User: How does a small protein hold on to a site where greasy side chains lie among charged ones, beside an exposed strand edge? The target is the THUMP domain of the uncharacterized protein MJ1257 from Methanocaldococcus jannaschii, and the design is a 78-residue minibinder.

Target: NIIKENKNNLKFSLRIIPLEIGCQTDINEIKKAISFLINKKKEKLKNKSFVVRCNRRGNHEFTSEELERIIGEYVLENFKDLNLRVNLKDWDFKINIEILQDESYISIFQ

Starting binder: MTPDERYDELENLMKSAGRYVSFSNPMERAAASPDPEEGKREVLRDFAEYVLAAYGEEPGFERAVAAAREILAELDAQ

Structure prediction before any mutation:
């Protein structure tokens, strides 16, 4: 079962990184997951720097770089009260997006 | 219903409404809890809260939203 094998390979390769929310690959669905995770963790994330990382496999209407920019801008605009900043080299927390064609897995970790 | 059965119910209602959503680390969260059954309830609470936050006003999700509210009421009563 190729589809099941691909999901298991993604899960196996990411067993060190906690996967928190899975959703279909859609920018608005990804934003919903990210917003939920930031809200649940906001006391720990206040006044910190972050990076967005997207590892993508498959065919999509966007590149990994485009999605990283879209999500970074979304977070800064929608969570201004957390006083966050982007730092690509020395970040305090990472927003991680793993995409396998039509499935996306989101996590936020420090 | 057990927390696992409620989770499956909510997941199936979301699928029936056309959305794939999973909390793909429930075993990790449950195993990290000093009380694994409380860990399952915590995952279920998060999922129900997510459904309300992300889909509470979207047409077509009324059954999933109703189930999420019922789940949270049950968890709060404990």
């Amino acid at each position: 079962n190729i589809i099941k094998e691909n999901k298991n390979n993604l899960k196996f390769s990411l067993r060190i990184i906690p996967l928190e929310i899975g959703c279909q690959t859609d920018i608005n669905e990804i934003k919903k997951a990210i917003s939920f995770l930031i809200n649940k963790k906001k006391e720990k994330l206040k006044n910190k720097s972050f990076v967005v990382r997207c590892n993508r496999r498959g065919n999509h209407e966007f590149t990994s770089e485009e999605l990283e920019r879209i999500i970074g801008e979304y977070v800064l605009e929608n969570f201004k009260d957390l006083n966050l900043r982007v730092n690509l080299k020395d970040w305090d927390f990472k927003i991680n997006i793993e995409i396998l064609q039509d499935e996306s897995y989101i996590s936020i970790f420090q | 219903m057990t927390p696992d059965e409620r989770y499956d119910e909510l997941e199936n209602l979301m699928k029936s409404a056309g959305r794939y959503v999973s909390f793909s680390n429930p075993m990790e969260r449950a195993a990290a809890s000093p009380d694994p059954e409380e860990g399952k309830r915590e995952v279920l609470r998060d999922f129900a809260e997510y459904v309300l936050a992300a889909y509470g006003e979207e047409p077509g999700f009324e059954r999933a939203v109703a189930a999420a509210r019922e789940i949270l009421a049950e968890l709060d009563a404990q």

Expert: It has to cover the apolar surface while giving polar groups partners to replace water. All structures and binding changes here are computed predictions, not observations.

In the starting model, binder Tyr20 and Ser22 pair with the backbone of target strand residues Gln24 and Gly22. The binder's third helix and the loop after it lie against a target helix bearing Glu29, Lys32, Ala33, Phe36 and Lys40. This design is the first running best, the reference for each mutant until one surpasses it.

User: How does p.Tyr50Glu change binding to the target?

Expert: It severely erodes predicted binding. Binder Tyr50, in the third helix, rests against target Ile21, Lys32, Ala33 and Phe36 and hydrogen-bonds to the Ala33 backbone. With glutamate, the model finds no reliable pose, probably because a charged group replaces a broad ring on a mostly apolar patch.

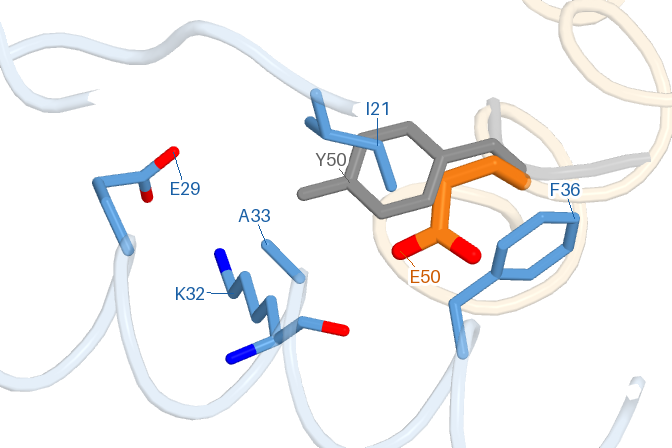
Binder p.Tyr50Glu overlaid on the earlier pose near target Ile21, Lys32, Ala33 and Phe36, with the old side chain gray, the new one orange and target residues blue. Throughout, dashed lines are the polar contacts of just the one model drawn; the text follows the consensus of the predictions, so the two can differ.

User: Does the p.Tyr50Val + p.Glu58His mutant bind more tightly than the running best?

Expert: No, far less tightly in the prediction, and its placement is uncertain. Valine is apolar but much smaller than tyrosine, while histidine removes the loop charge that forms a salt bridge with target Lys32. Either swap could be responsible.

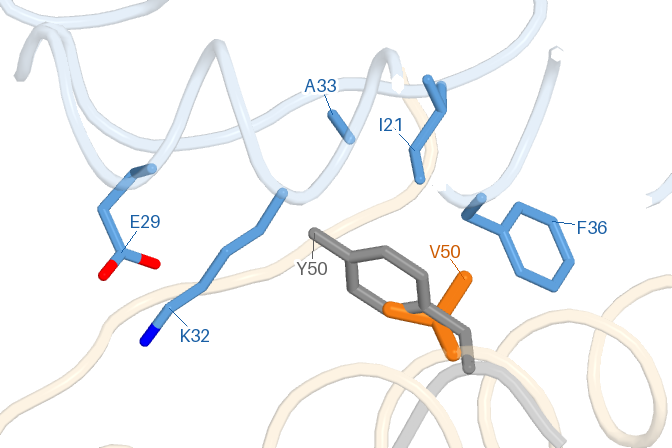
Binder p.Tyr50Val beside target Ile21, Lys32, Ala33 and Phe36.

User: Does p.Arg19Gly make the binder bind better?

Expert: No, it is predicted to bind worse. Binder Arg19, in the loop before the first strand, forms a salt bridge with target Glu29. Glycine makes no lasting contact, and neighboring Tyr20 loses a backbone hydrogen bond to target Gln24. Consecutive glycines at 18 and 19 may leave the entry to the strand too flexible.

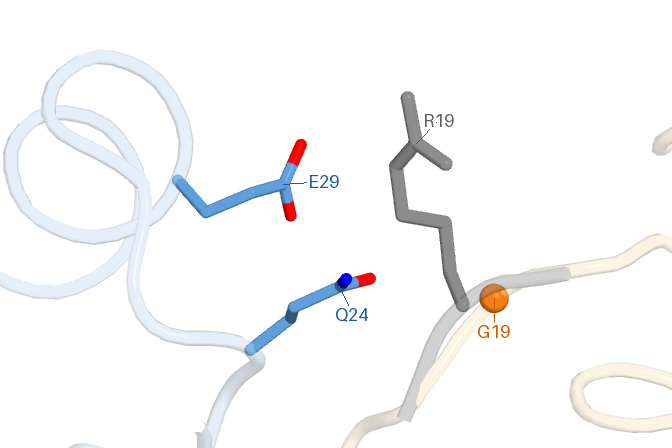
Binder p.Arg19Gly with target Gln24 and Glu29.

User: If p.Gly18Tyr were the only difference from the running best, would binding stay the same?

Expert: No, it is expected to increase, and this mutant becomes the running best. Both residues only graze target Gln24, so contacts do not explain the gain. Replacing glycine might steady the binder's loop.

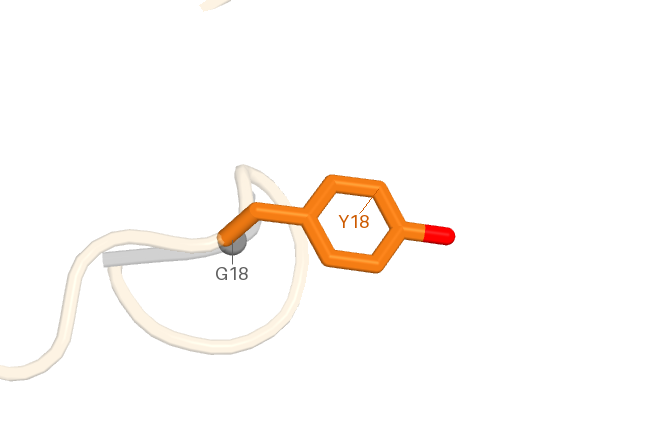
Binder p.Gly18Tyr, with no target residue close enough to draw.

User: Is p.Pro26Ala tolerated without loss of affinity?

Expert: No, much of the predicted affinity is lost, along with any dependable pose. Binder Pro26 has no steady target contact in the running best, so the cause is unclear. Its rigid ring, near the start of the second helix, may help shape the turn out of the pairing strand.

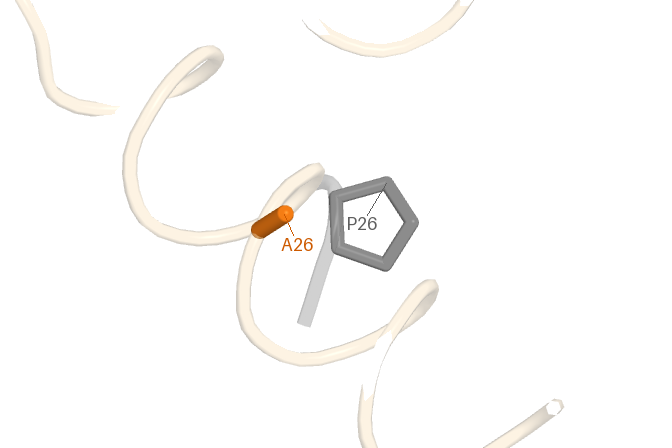
Binder p.Pro26Ala overlaid on the earlier pose, with no target residue close enough to draw.

User: What does p.Tyr50Asp do to binding?

Expert: It sharply weakens computed binding, and the model cannot place the binder with confidence. Like glutamate, aspartate is presumably a poor cover for target Ile21, Ala33 and Phe36. Having target Lys32 nearby rescues neither acid.

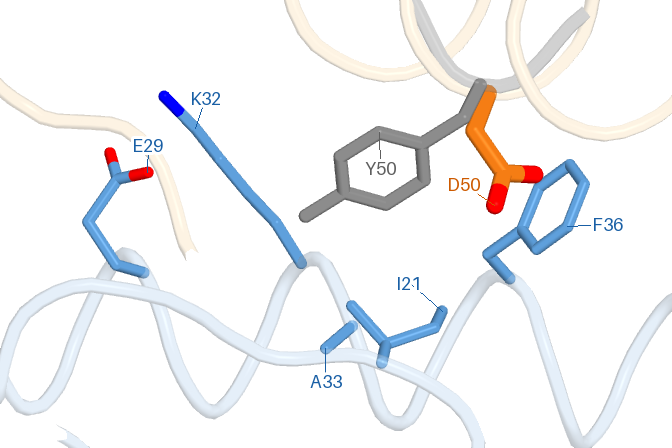
Binder p.Tyr50Asp overlaid on the earlier pose near target Ile21, Lys32, Ala33 and Phe36.

User: Does p.Arg19Ala bind more tightly than the running best?

Expert: No, about as tightly in the model, so Arg19 stays. Alanine gives up the salt bridge to target Glu29 and only brushes target Gln24, and the pose shifts. Arginine also sits near the positive target Lys32, so losing that repulsion may offset losing the bridge. The earlier glycine result could reflect flexibility, although that mutant also lacks Tyr18.

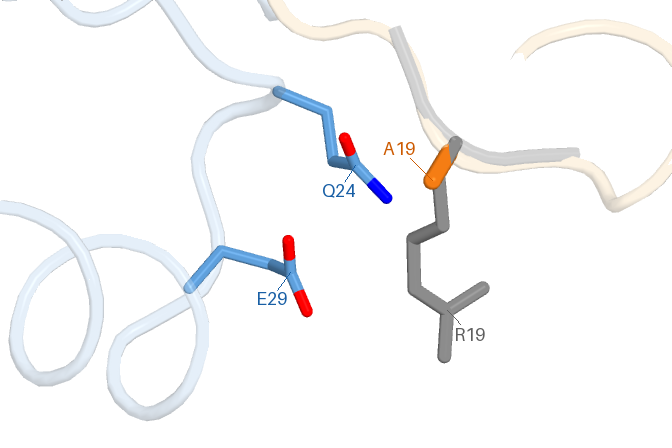
Binder p.Arg19Ala with target Gln24 and Glu29.

User: Does p.Tyr55Trp improve binding?

Expert: No, predicted binding is far worse. Binder Tyr55, in the third helix, lies against target Glu29 and Lys32 and hydrogen-bonds to Glu29. Tryptophan keeps the packing but loses that bond. Binder Tyr20 gains contacts with target Gly22, Cys23 and Tyr105 but loses a backbone bond to Gln24, and binder Tyr50 loses its bond to target Ala33. The larger ring apparently cannot stand in for a well-placed hydroxyl.

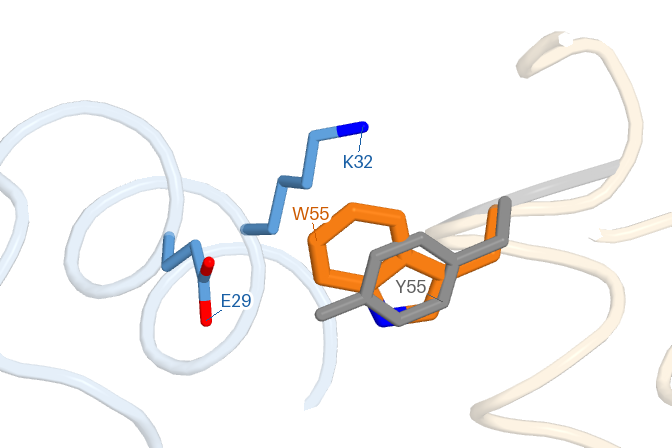
Binder p.Tyr55Trp near target Glu29 and Lys32, with the old binder overlaid on the new pose.

User: With p.Tyr55Phe as the only difference, would binding remain the same?

Expert: No, it is predicted to fall steeply. Only the hydroxyl is removed, yet the ring now scarcely reaches target Glu29 and Lys32, and the pose moves. Binder Tyr20 and Tyr50 lose hydrogen bonds to the backbones of target Gln24 and Ala33, though binder Phe23 picks up target Leu19. This suggests that the bond to Glu29 helps position the whole interface.

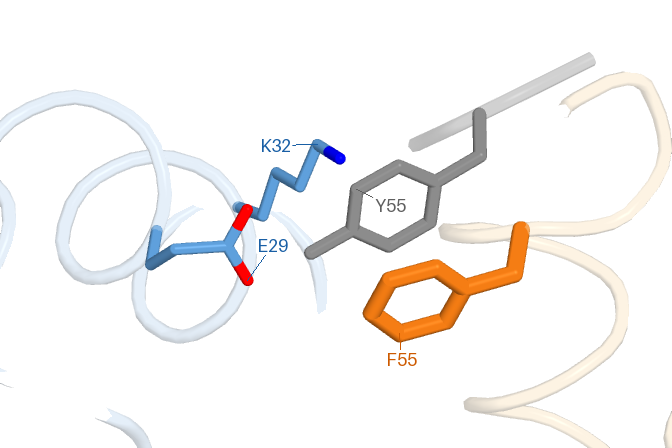
Binder p.Tyr55Phe beside target Glu29 and Lys32.

User: Can the binder take p.Tyr50Ile without losing affinity?

Expert: No, the computed loss is large, and no convincing pose emerges. Being hydrophobic is apparently not enough here. A branched side chain probably cannot span target Lys32, Ala33 and Phe36 as a flat ring does, and it suits a helix less well.

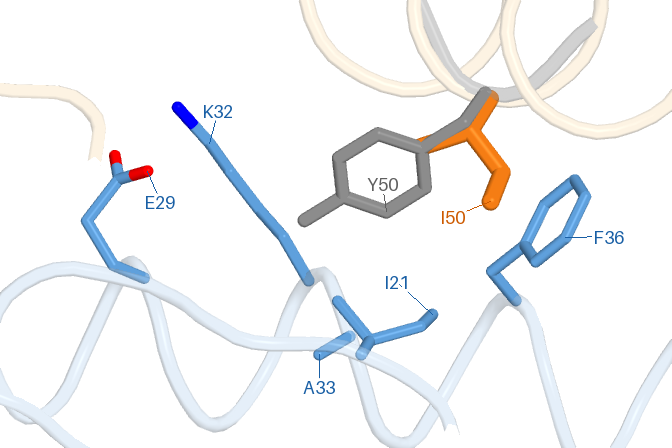
Binder p.Tyr50Ile overlaid on the earlier pose near target Ile21, Lys32, Ala33 and Phe36.

User: How does p.Glu58Gln affect binding?

Expert: It greatly erodes modelled binding. The salt bridge from binder Glu58 to target Lys32 becomes a hydrogen bond from a neutral amide. The pose shifts, breaking binder Arg19's bridge to target Glu29 and binder Tyr20's backbone bonds to target Gln24. Since the two side chains are nearly the same shape, the charge is likely what matters.

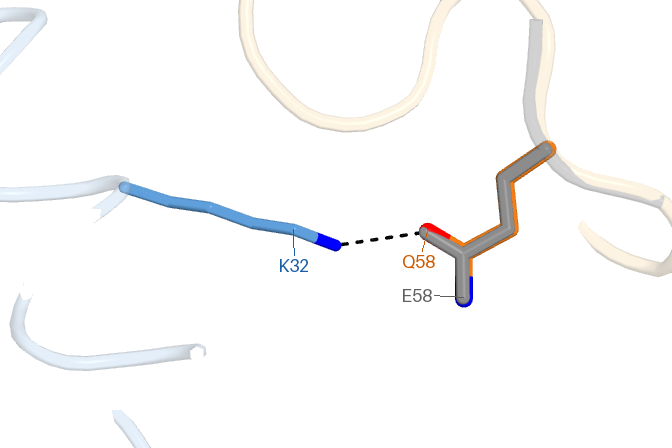
Binder p.Glu58Gln near target Lys32, with the old binder overlaid on the new pose.

User: Does p.Tyr50Phe + p.Ala66Glu bind more tightly than the running best?

Expert: No, less tightly according to the prediction. Binder Phe50 still covers target Lys32, Ala33 and Phe36, but loses the Ile21 contact and the bond to the Ala33 backbone, and the pose shifts. Position 66, in the binder's fourth helix, makes no steady target contact before or after. Glutamate there could disturb the fold, but the two effects cannot be separated.

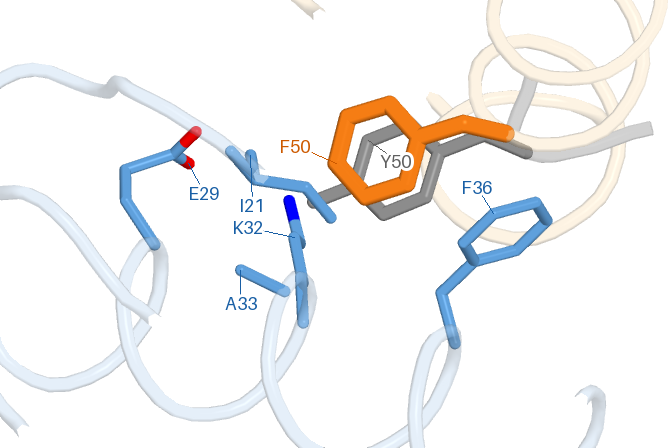
Binder p.Tyr50Phe beside target Ile21, Lys32, Ala33 and Phe36.

User: Does p.Tyr55Leu make binding better?

Expert: No, it is predicted to be much worse, with no trustworthy pose. Leucine offers neither a ring to lay against target Lys32 nor a donor for target Glu29, which fits the idea that this position needs more than apolar bulk.

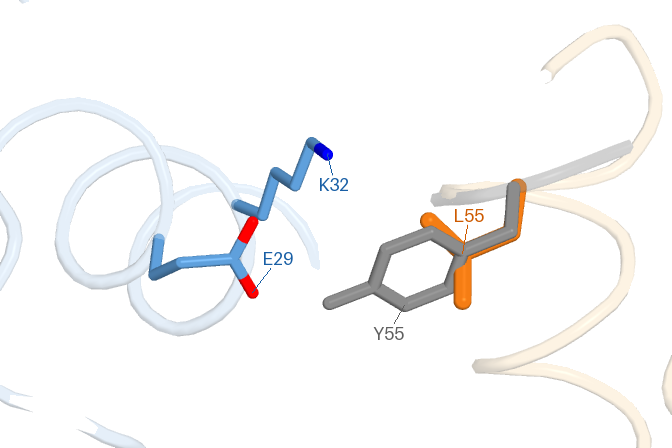
Binder p.Tyr55Leu overlaid on the earlier pose near target Glu29 and Lys32.

User: If p.Tyr50Gly + p.Tyr55Phe were the only differences, would binding hold steady?

Expert: No, it is expected to drop heavily, and the binder's position becomes uncertain. Glycine removes the ring over the target's apolar patch, and phenylalanine removes the hydroxyl for target Glu29. Since p.Tyr55Phe alone is already very damaging, glycine's share is unknown.

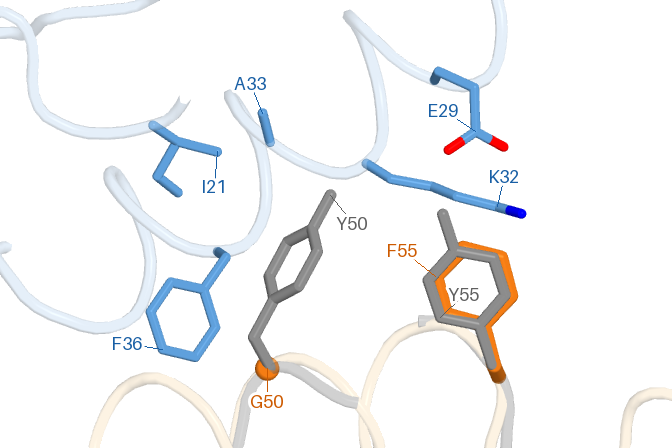
Binder p.Tyr50Gly + p.Tyr55Phe overlaid on the earlier pose near target Ile21, Glu29, Lys32, Ala33 and Phe36.

User: Is p.Ser33Gly + p.Tyr50Phe tolerated without loss of affinity?

Expert: Yes, and predicted affinity even improves, so both swaps join Tyr18 in the running best. Binder Phe50 again keeps target Lys32, Ala33 and Phe36 while giving up Ile21 and the hydrogen bond. Binder position 33, in a loop, has no steady target contact either way. Binder Tyr20 gains packing against target Gly22, Cys23 and Gln24, while binder Phe23 leaves target Phe36.

Neither swap appears alone, so neither gets the credit. The hydroxyl at 50 is dispensable in this setting, which points to the ring as the important feature.

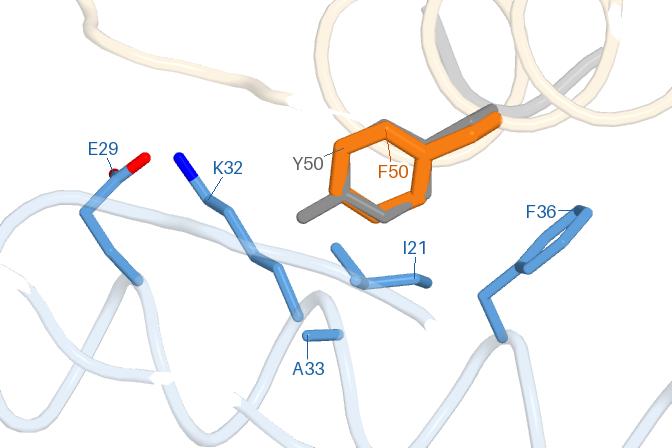
Binder p.Tyr50Phe with target Ile21, Lys32, Ala33 and Phe36.

User: How does p.Arg29His + p.Tyr55Trp change binding?

Expert: It badly erodes predicted binding and leaves no well-defined pose. Binder Arg29, in the second helix, touches target Pro18 and hydrogen-bonds to the backbone of target Leu19, which the shorter histidine may not reach. But tryptophan at 55 is damaging by itself in the earlier background, so this says little about position 29.

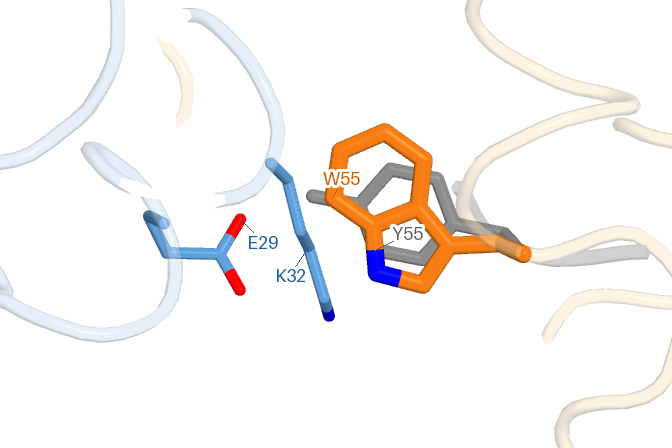
Binder p.Tyr55Trp overlaid on the earlier pose near target Glu29 and Lys32.

User: Does p.Ala54Gly bind more tightly than the running best?

Expert: No, the model has it binding far less tightly and cannot settle on a pose. The methyl of binder Ala54 sits against target Lys32. Glycine removes that contact and may also loosen the helix carrying Phe50 and Tyr55.

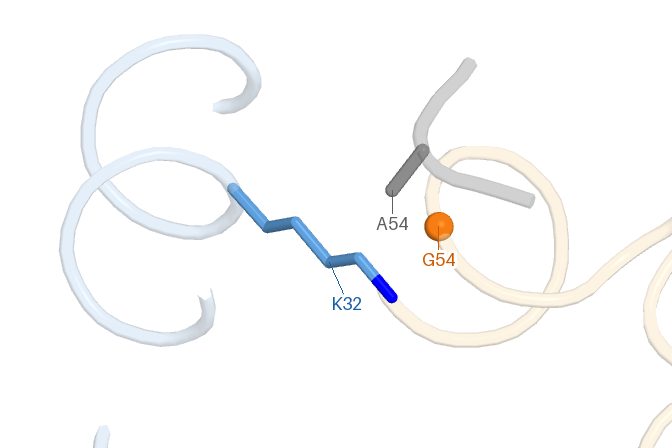
Binder p.Ala54Gly beside target Lys32.

User: Does p.Tyr55Ala help binding?

Expert: No, computed binding is far worse, and the docking is unreliable. Alanine is too short to replace the ring against target Lys32 and cannot hydrogen-bond to target Glu29 through its side chain. Every replacement tried at 55 lacks tyrosine's hydroxyl, a plausible common cause.

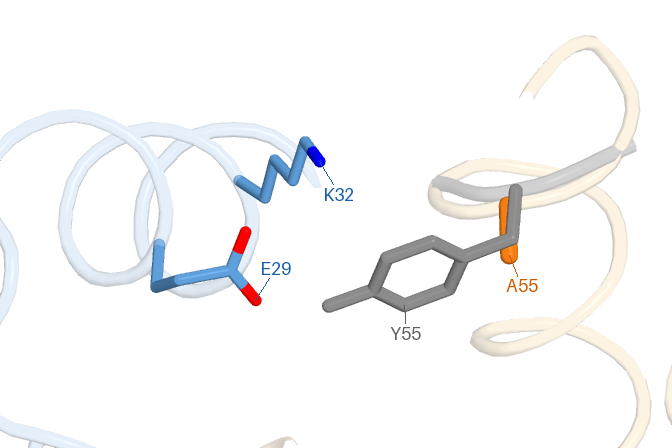
Binder p.Tyr55Ala overlaid on the earlier pose near target Glu29 and Lys32.

User: If p.Ala54Ser were the only difference, would binding remain the same?

Expert: No, it is predicted to decrease greatly, again without a secure pose. Serine puts a polar hydroxyl where the methyl meets target Lys32 and, like glycine, favors a helix less than alanine does. The spot seems to need a small, apolar helix former.

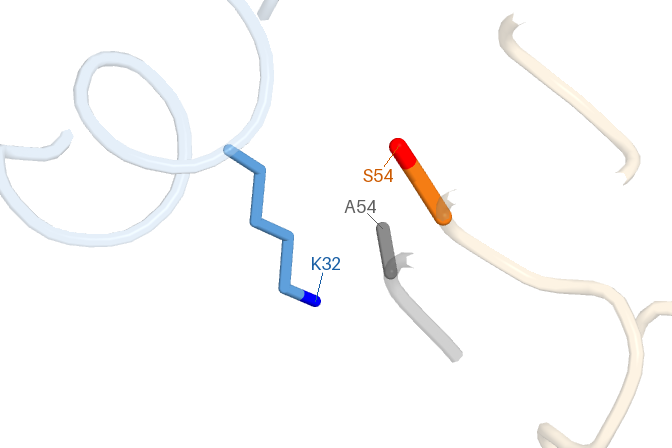
Binder p.Ala54Ser beside target Lys32.

User: Which design comes out best, and what does this target want from a binder?

Expert: The best carries p.Gly18Tyr + p.Ser33Gly + p.Tyr50Phe. It is predicted to bind far better than the start, with a confidently modelled interface.

Final binder: MTPDERYDELENLMKSAYRYVSFSNPMERAAAGPDPEEGKREVLRDFAEFVLAAYGEEPGFERAVAAAREILAELDAQ

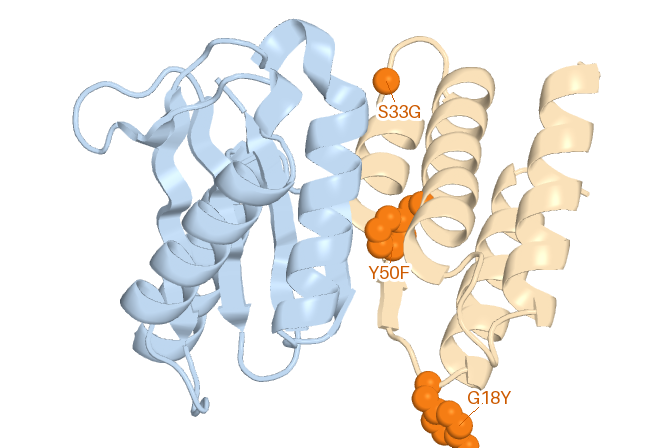
The whole final complex, with the target pale blue, the binder pale orange and side chains that differ from the start as orange spheres.

The predictions favor a binder that grips both the target's strand edge and its neighboring helix. Along the strand, binder Tyr20 and Ser22 pair with target Gln24 and Gly22, and Phe23 covers target Ile21. Binder Arg29 reaches target Pro18 and Leu19, and Asp46 forms a salt bridge with target Lys40, though none of these binder positions is tested alone.

The clearest preferences surround target Lys32. Binder position 50 favors an aromatic ring, tyrosine or phenylalanine, across Lys32, Ala33 and Phe36. Position 54 favors alanine, position 55 a tyrosine whose hydroxyl reaches target Glu29, and position 58 a negative charge for Lys32. In the supporting structure, the predictions favor keeping Pro26 and having tyrosine rather than glycine at 18, while 19 accepts arginine or alanine.

They disfavor acids or isoleucine at 50, glycine or serine at 54, any tested substitute at 55, a neutral amide at 58, and glycine at 19.